Mutating a minibinder against Campylobacterota thioredoxin

The target is thioredoxin from Campylobacterota: MELTDTNYEKIIKNNKIPVLIDFYSPTCGPCQMLIQLIDERLEKYGEENGVKVVKCNVSKNPKLASAFKIRSVPFTIAVLKDEKFKYPEIGLKHETYYFELIDKLSGKGSFFSRLFT

The starting minibinder is: PMTEEDEKGVIEYLRRVVKLSPSPDDAYREIMRSFENNVGRPPSKEERKRVLRKAKRIAEKYNERELISVLSYML

This is the structural model for those sequences.
Amino acid sequence: MELTDTNYEKIIKNNKIPVLIDFYSPTCGPCQMLIQLIDERLEKYGEENGVKVVKCNVSKNPKLASAFKIRSVPFTIAVLKDEKFKYPEIGLKHETYYFELIDKLSGKGSFFSRLFT
Amino acid sequence: PMTEEDEKGVIEYLRRVVKLSPSPDDAYREIMRSFENNVGRPPSKEERKRVLRKAKRIAEKYNERELISVLSYML
Repeated sequence: MELTDTNYEKIIKNNKIPVLIDFYSPTCGPCQMLIQLIDERLEKYGEENGVKVVKCNVSKNPKLASAFKIRSVPFTIAVLKDEKFKYPEIGLKHETYYFELIDKLSGKGSFFSRLFT
Repeated sequence: PMTEEDEKGVIEYLRRVVKLSPSPDDAYREIMRSFENNVGRPPSKEERKRVLRKAKRIAEKYNERELISVLSYML
């Protein structure tokens, strides 16, 4: 799903579930790797866990790129209710990072606390 | 104390880390990164062993042969 300057309000401001945003550029190699992971795995995993995963082309969406002050891609950030932003991250992370992030956003992360303590 | 639901969540997590990591050493680093992300600081040497032992006990309880092998290598 693409986040755009025209649908931002519907997807982000009126969201009822957490949203994970991937800001990308078409000419960015690491971005294409994350886009592939989103398309093949993360979007479906998010849907199954009450998290919406969206992508935003910074070249086509200058208002969003400016509002989020995007200086490097890929850039990911989560949006919670009331436009509360969390977990800003620059660059491509290991695939497990993104699955773990979705787990935390969905409220399923309690086992992490118990495993690590 | 961990519930069965927590333990199954740990098993699903461990399977994913092992499957998506190119080697057991990479899987180890990802587990320790997850500790840091959730605890807010890197794990001590003793904490690393404690986490791995707990993970291994859970894997043994559910007869997860590959996880047992990989976790044993990390210890």

All structures and binding effects here are computed predictions, not laboratory measurements.

Does mutating the binder's P to F at position 22 and F to D at position 35 strengthen binding? No, predicted binding gets weaker, and the starting design remains the incumbent. P22, in a loop, has no lasting target contact, while F35 in helix 2 rests against target F116. The mutant cannot be placed reliably, but a charged aspartate plausibly suits that aromatic neighbor poorly.

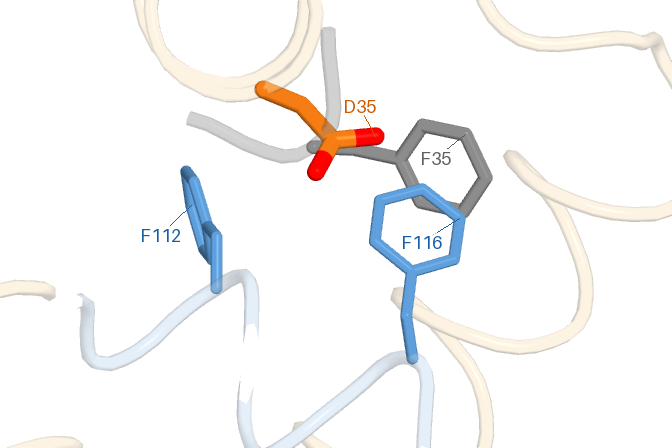
F to D at position 35, with the old side chain gray, the new one orange, and target F112 and F116 blue. In every panel, a dashed line is a polar contact in that particular model; some don't hold up in repeat predictions, and the text doesn't count them.

After R to I at position 16 and N to I at position 37, does the binder bind more or less avidly? Less avidly, the prediction suggests. R16 in helix 1 lies against target F99 and forms a salt bridge with target D103, while N37 in helix 2 grazes target Y97. Isoleucine cannot form that bridge, though the mutant's placement is too uncertain to establish a cause.

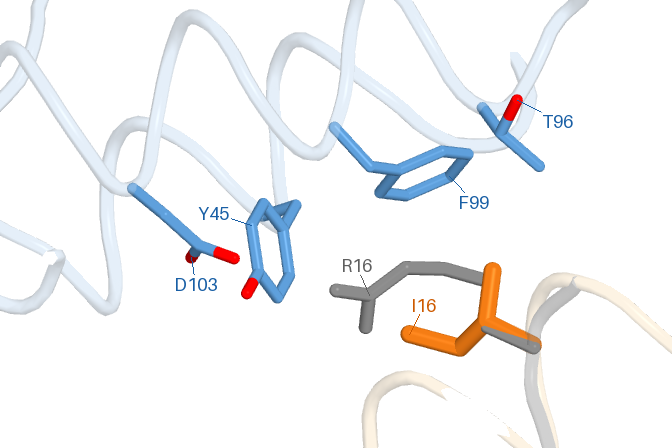
R to I at position 16, overlaid on the earlier pose, with target F99 and D103.

If the binder carried R to W at position 16 and R to H at position 50, would binding get stronger? No, it is predicted to weaken instead. R50 in helix 3 hydrogen-bonds to the backbone of target F116 and T117. Histidine may fall short of them, and tryptophan lacks the charge to pair with target D103, but no dependable structure emerges to check either idea.

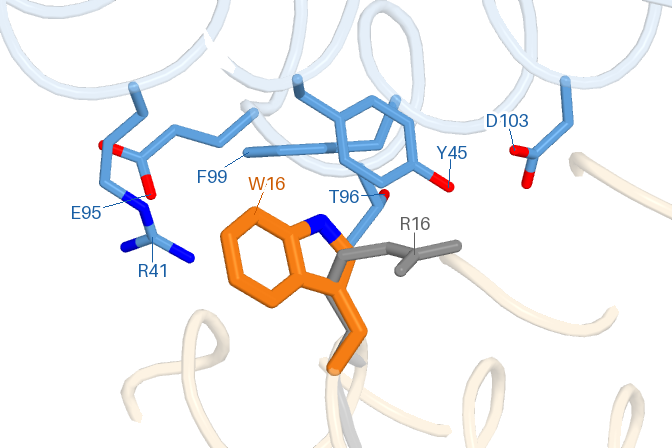
R to W at position 16, overlaid on the earlier pose, with target F99 and D103.

Does L to T at position 20, with N to F at position 37, strengthen binding? Yes, it strengthens predicted binding, and this mutant becomes the incumbent. In helix 1, T20 gives up leucine's contacts with target T96 and F99 but makes a backbone hydrogen bond to target H94. F37 nestles among target Y87, Y97, E100 and K104, perhaps covering surface that asparagine leaves exposed. This mutant alone cannot divide the credit.

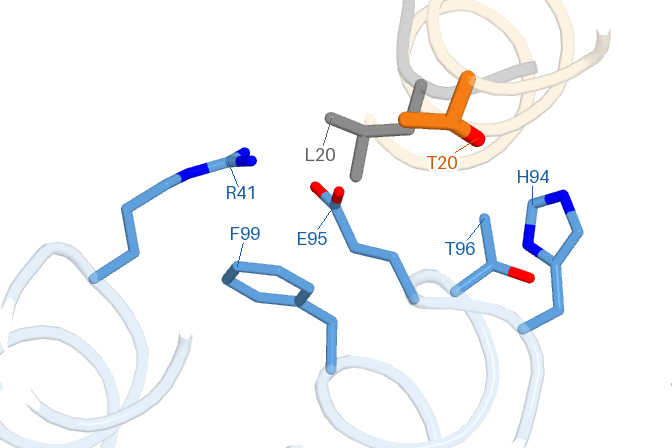
L to T at position 20, with target H94, E95, T96 and F99.

After Y to W at position 13 and K to R at position 54, is binding more or less avid? More avid, according to the model, and both mutations carry forward. In helix 1, the incumbent's Y13 meets target F111 and F112, and the larger tryptophan also reaches L115 and F116. In helix 3, R54 keeps lysine's hydrogen bond to the target backbone at R114 and adds one at L115. Either fuller hydrophobic coverage or the extra bond could help.

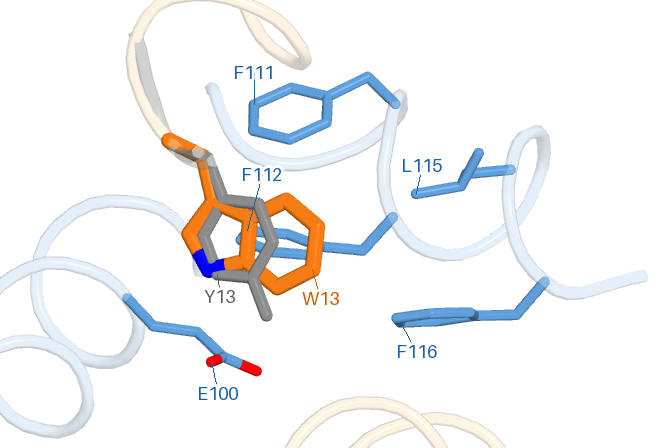
Y to W at position 13, with target F111, F112, L115 and F116.

If the binder carried W to M at position 13 and R to N at position 54, would binding get stronger? No, it is expected to weaken sharply. M13 touches target E100 and F112 but loses F111, L115 and F116, while N54 loses the backbone hydrogen bonds. Both side chains are probably too small for these roles.

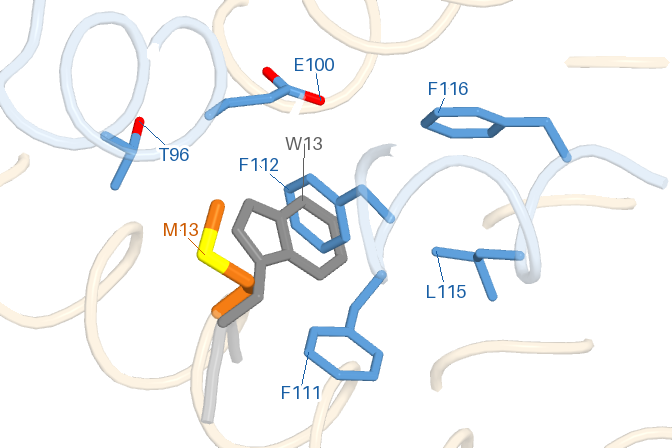
W to M at position 13, with target E100, F111, F112, L115 and F116.

Does T to L at position 20 strengthen binding? Yes, computed binding strengthens, and the restored leucine joins the incumbent. It sits against target T96, whereas threonine touches target E95, and binder D26 gains a hydrogen bond to target H94. Leucine may seat this region better, which suggests that F37 drives the earlier gain despite T20.

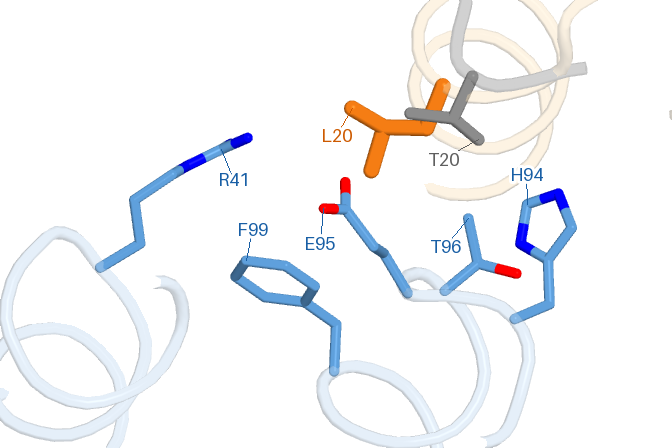
T to L at position 20, with target H94, E95 and T96.

After F to Y at position 35, does the binder bind more or less avidly? Apparently neither, as predicted binding looks unchanged, so the incumbent keeps F35. Either ring leans on target F116, and the added hydroxyl seems to contribute little.

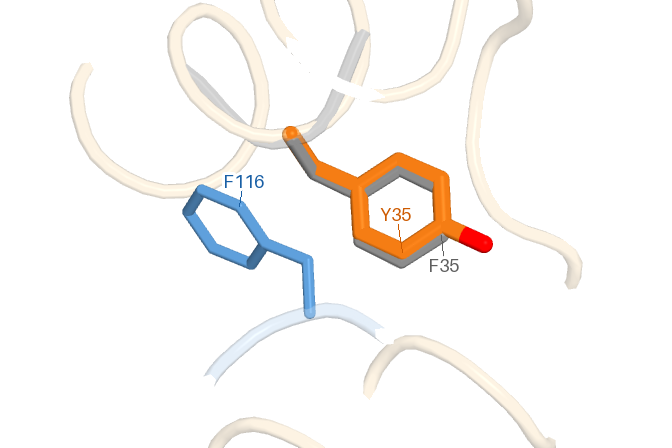
F to Y at position 35, with target F116.

If the binder carried G to H at position 9 and F to Y at position 35, would binding get stronger? No, modelled binding would stay about the same, and neither mutation is kept. G9 in helix 1 only brushes target F111, whereas histidine lies against target K108 and F111. Y35 again meets target F116. The contacts do not explain why the added packing brings no gain.

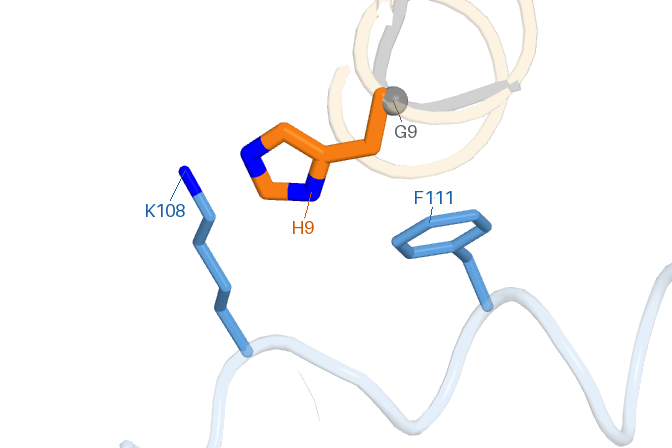
G to H at position 9, with target K108 and F111.

Does W to Y at position 13, with F to Q at position 37, strengthen binding? No, predicted binding gets much weaker. Y13 misses target F116, and Q37 retains only target Y97. Binder R16 regains its salt bridge with target D103, but this apparently cannot offset the lost aromatic packing.

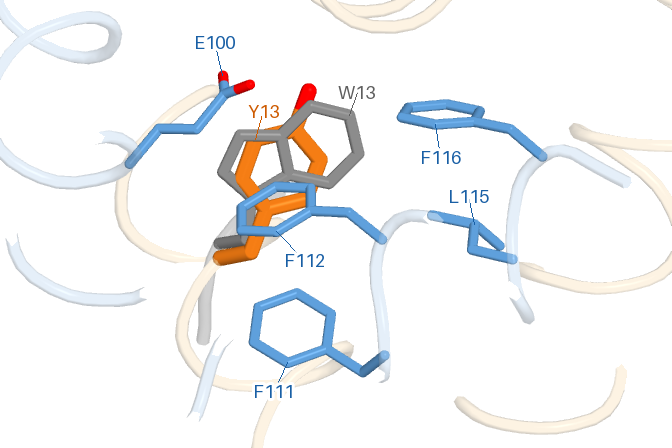
W to Y at position 13, with target F111, F112, L115 and F116.

After E to D at position 30 and N to A at position 38, is binding more or less avid? Far less avid, the calculation indicates. In helix 2, E30 hydrogen-bonds to target T96, while N38 bonds to target E100 and K104 and touches F112 and F116. Aspartate has less reach and alanine's side chain cannot hydrogen-bond, although the mutant's uncertain placement leaves these explanations tentative.

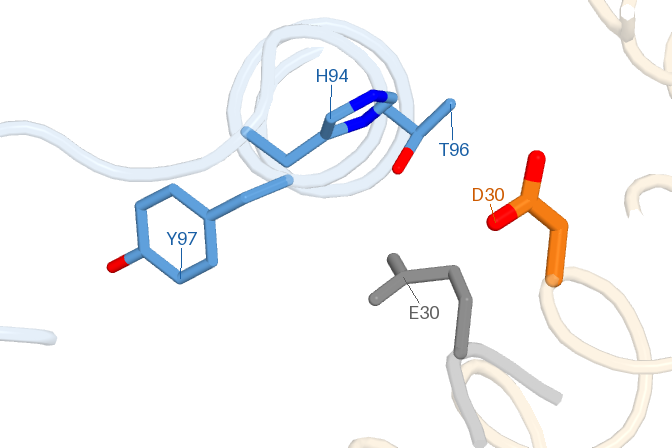
E to D at position 30, with target H94, T96 and Y97.

If the binder carried M to K at position 2 and R to F at position 16, would binding get stronger? No, it is predicted to weaken greatly. M2, in the opening loop, lies along target R114 and L115, and lysine trades this for a hydrogen bond to target S110. Binder D6 also loses its salt bridge with target R114. F16 keeps arginine's contacts with target T96 and F99, so the loop is the likelier, though unproven, cause.

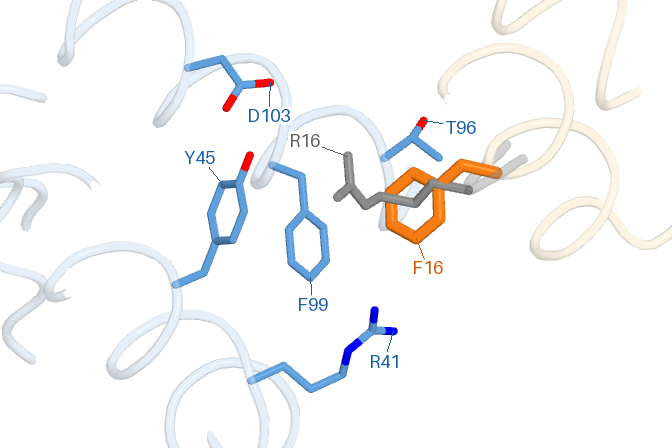
R to F at position 16, with target R41, T96 and F99.

Does E to H at position 30, with R to Q at position 50, strengthen binding? No, computed binding gets far weaker. H30 still touches target H94 and T96 but loses the hydrogen bond to T96, and binder R16 and V17 lose contact with that threonine too. Position 50 has no stable target contact in either design, which points tentatively to position 30.

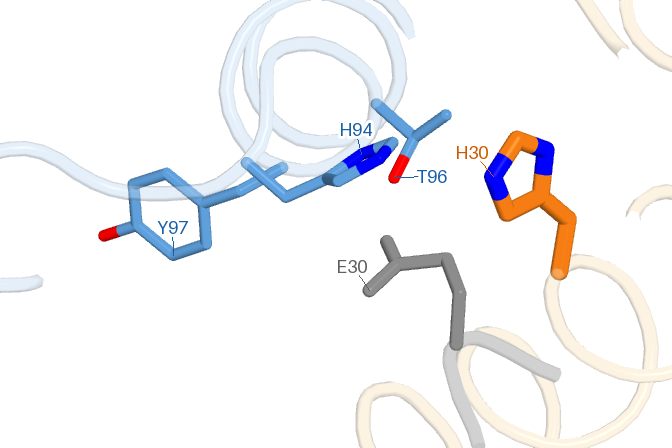
E to H at position 30, with target H94, T96 and Y97.

After F to L at position 35 and F to I at position 37, does the binder bind more or less avidly? Much less avidly, it seems from the prediction. L35 still meets target F116, but I37 keeps only target Y97, losing Y87, E100 and K104. Hydrophobicity alone may not replace a broad ring at position 37, though L35 could share the blame.

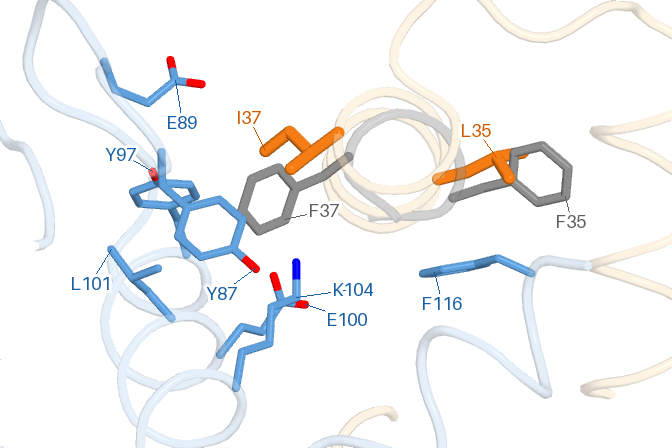
F to I at position 37 and F to L at position 35, with target Y87, Y97, E100, K104 and F116.

If the binder carried L to F at position 20 and R to W at position 33, would binding get stronger? No, modelled binding would drop steeply. F20 meets target R41 and E95 instead of T96. In helix 2, W33 preserves arginine's contact with target Y97 but forfeits its salt bridge with target E100. Both the shifted packing and the lost charge pair may matter.

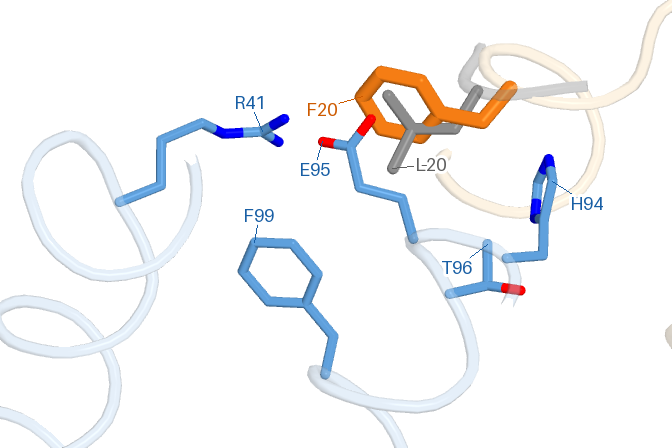
L to F at position 20, with target R41, E95 and T96.

Does S to Y at position 34, with F to E at position 35, strengthen binding? No, predicted binding gets much weaker. S34 in helix 2 hydrogen-bonds to target E100 and, like binder F35, adjoins target F116. Tyrosine may crowd this spot and glutamate may bury a charge, but the mutant has no trustworthy pose to confirm this.

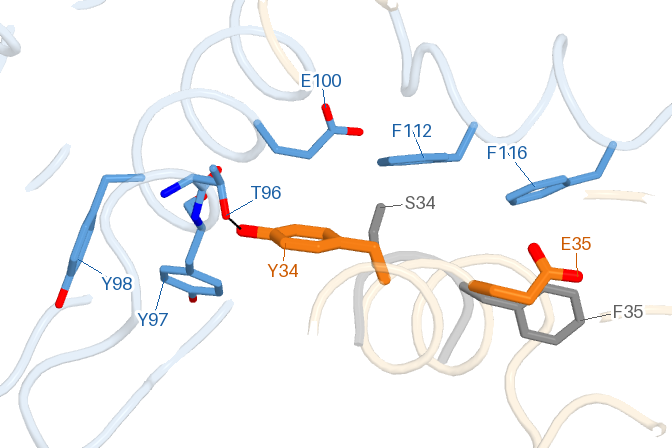
S to Y at position 34 and F to E at position 35, with target E100, F112 and F116.

The best design overall carries Y to W at position 13, N to F at position 37 and K to R at position 54. It is predicted to bind far better than the starting design, with a confidently modelled interface.

Its sequence is: PMTEEDEKGVIEWLRRVVKLSPSPDDAYREIMRSFEFNVGRPPSKEERKRVLRRAKRIAEKYNERELISVLSYML

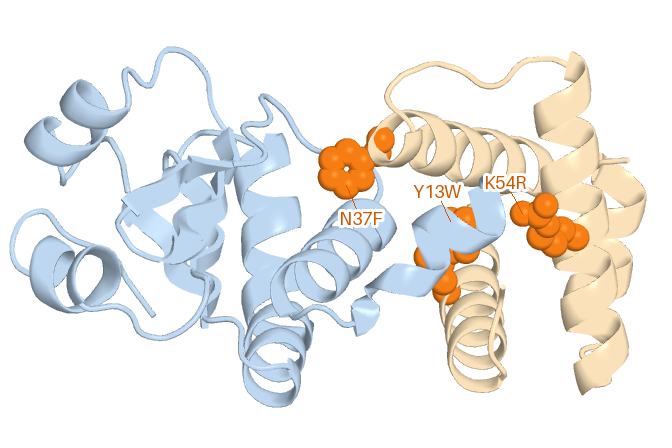
The final complex, with the target pale blue, the binder pale orange and the side chains that differ from the start as orange spheres.

The predictions favor a binder that covers the target's hydrophobic F111, F112, L115 and F116, using tryptophan at position 13, supported by M2, V10 and either phenylalanine or tyrosine at position 35. They also favor phenylalanine at position 37 against target Y87 and Y97, and leucine at position 20 against target T96. Around this packing, the favored polar links run from binder E30 to target T96, from binder R33, S34 and N38 to target E100, and from binder R54 to the target backbone.

The predictions disfavor acidic residues at position 35, smaller side chains at positions 13 and 37, threonine or phenylalanine at position 20, and removal of those polar links. Most of these warnings come from paired mutations, so each position's share remains uncertain.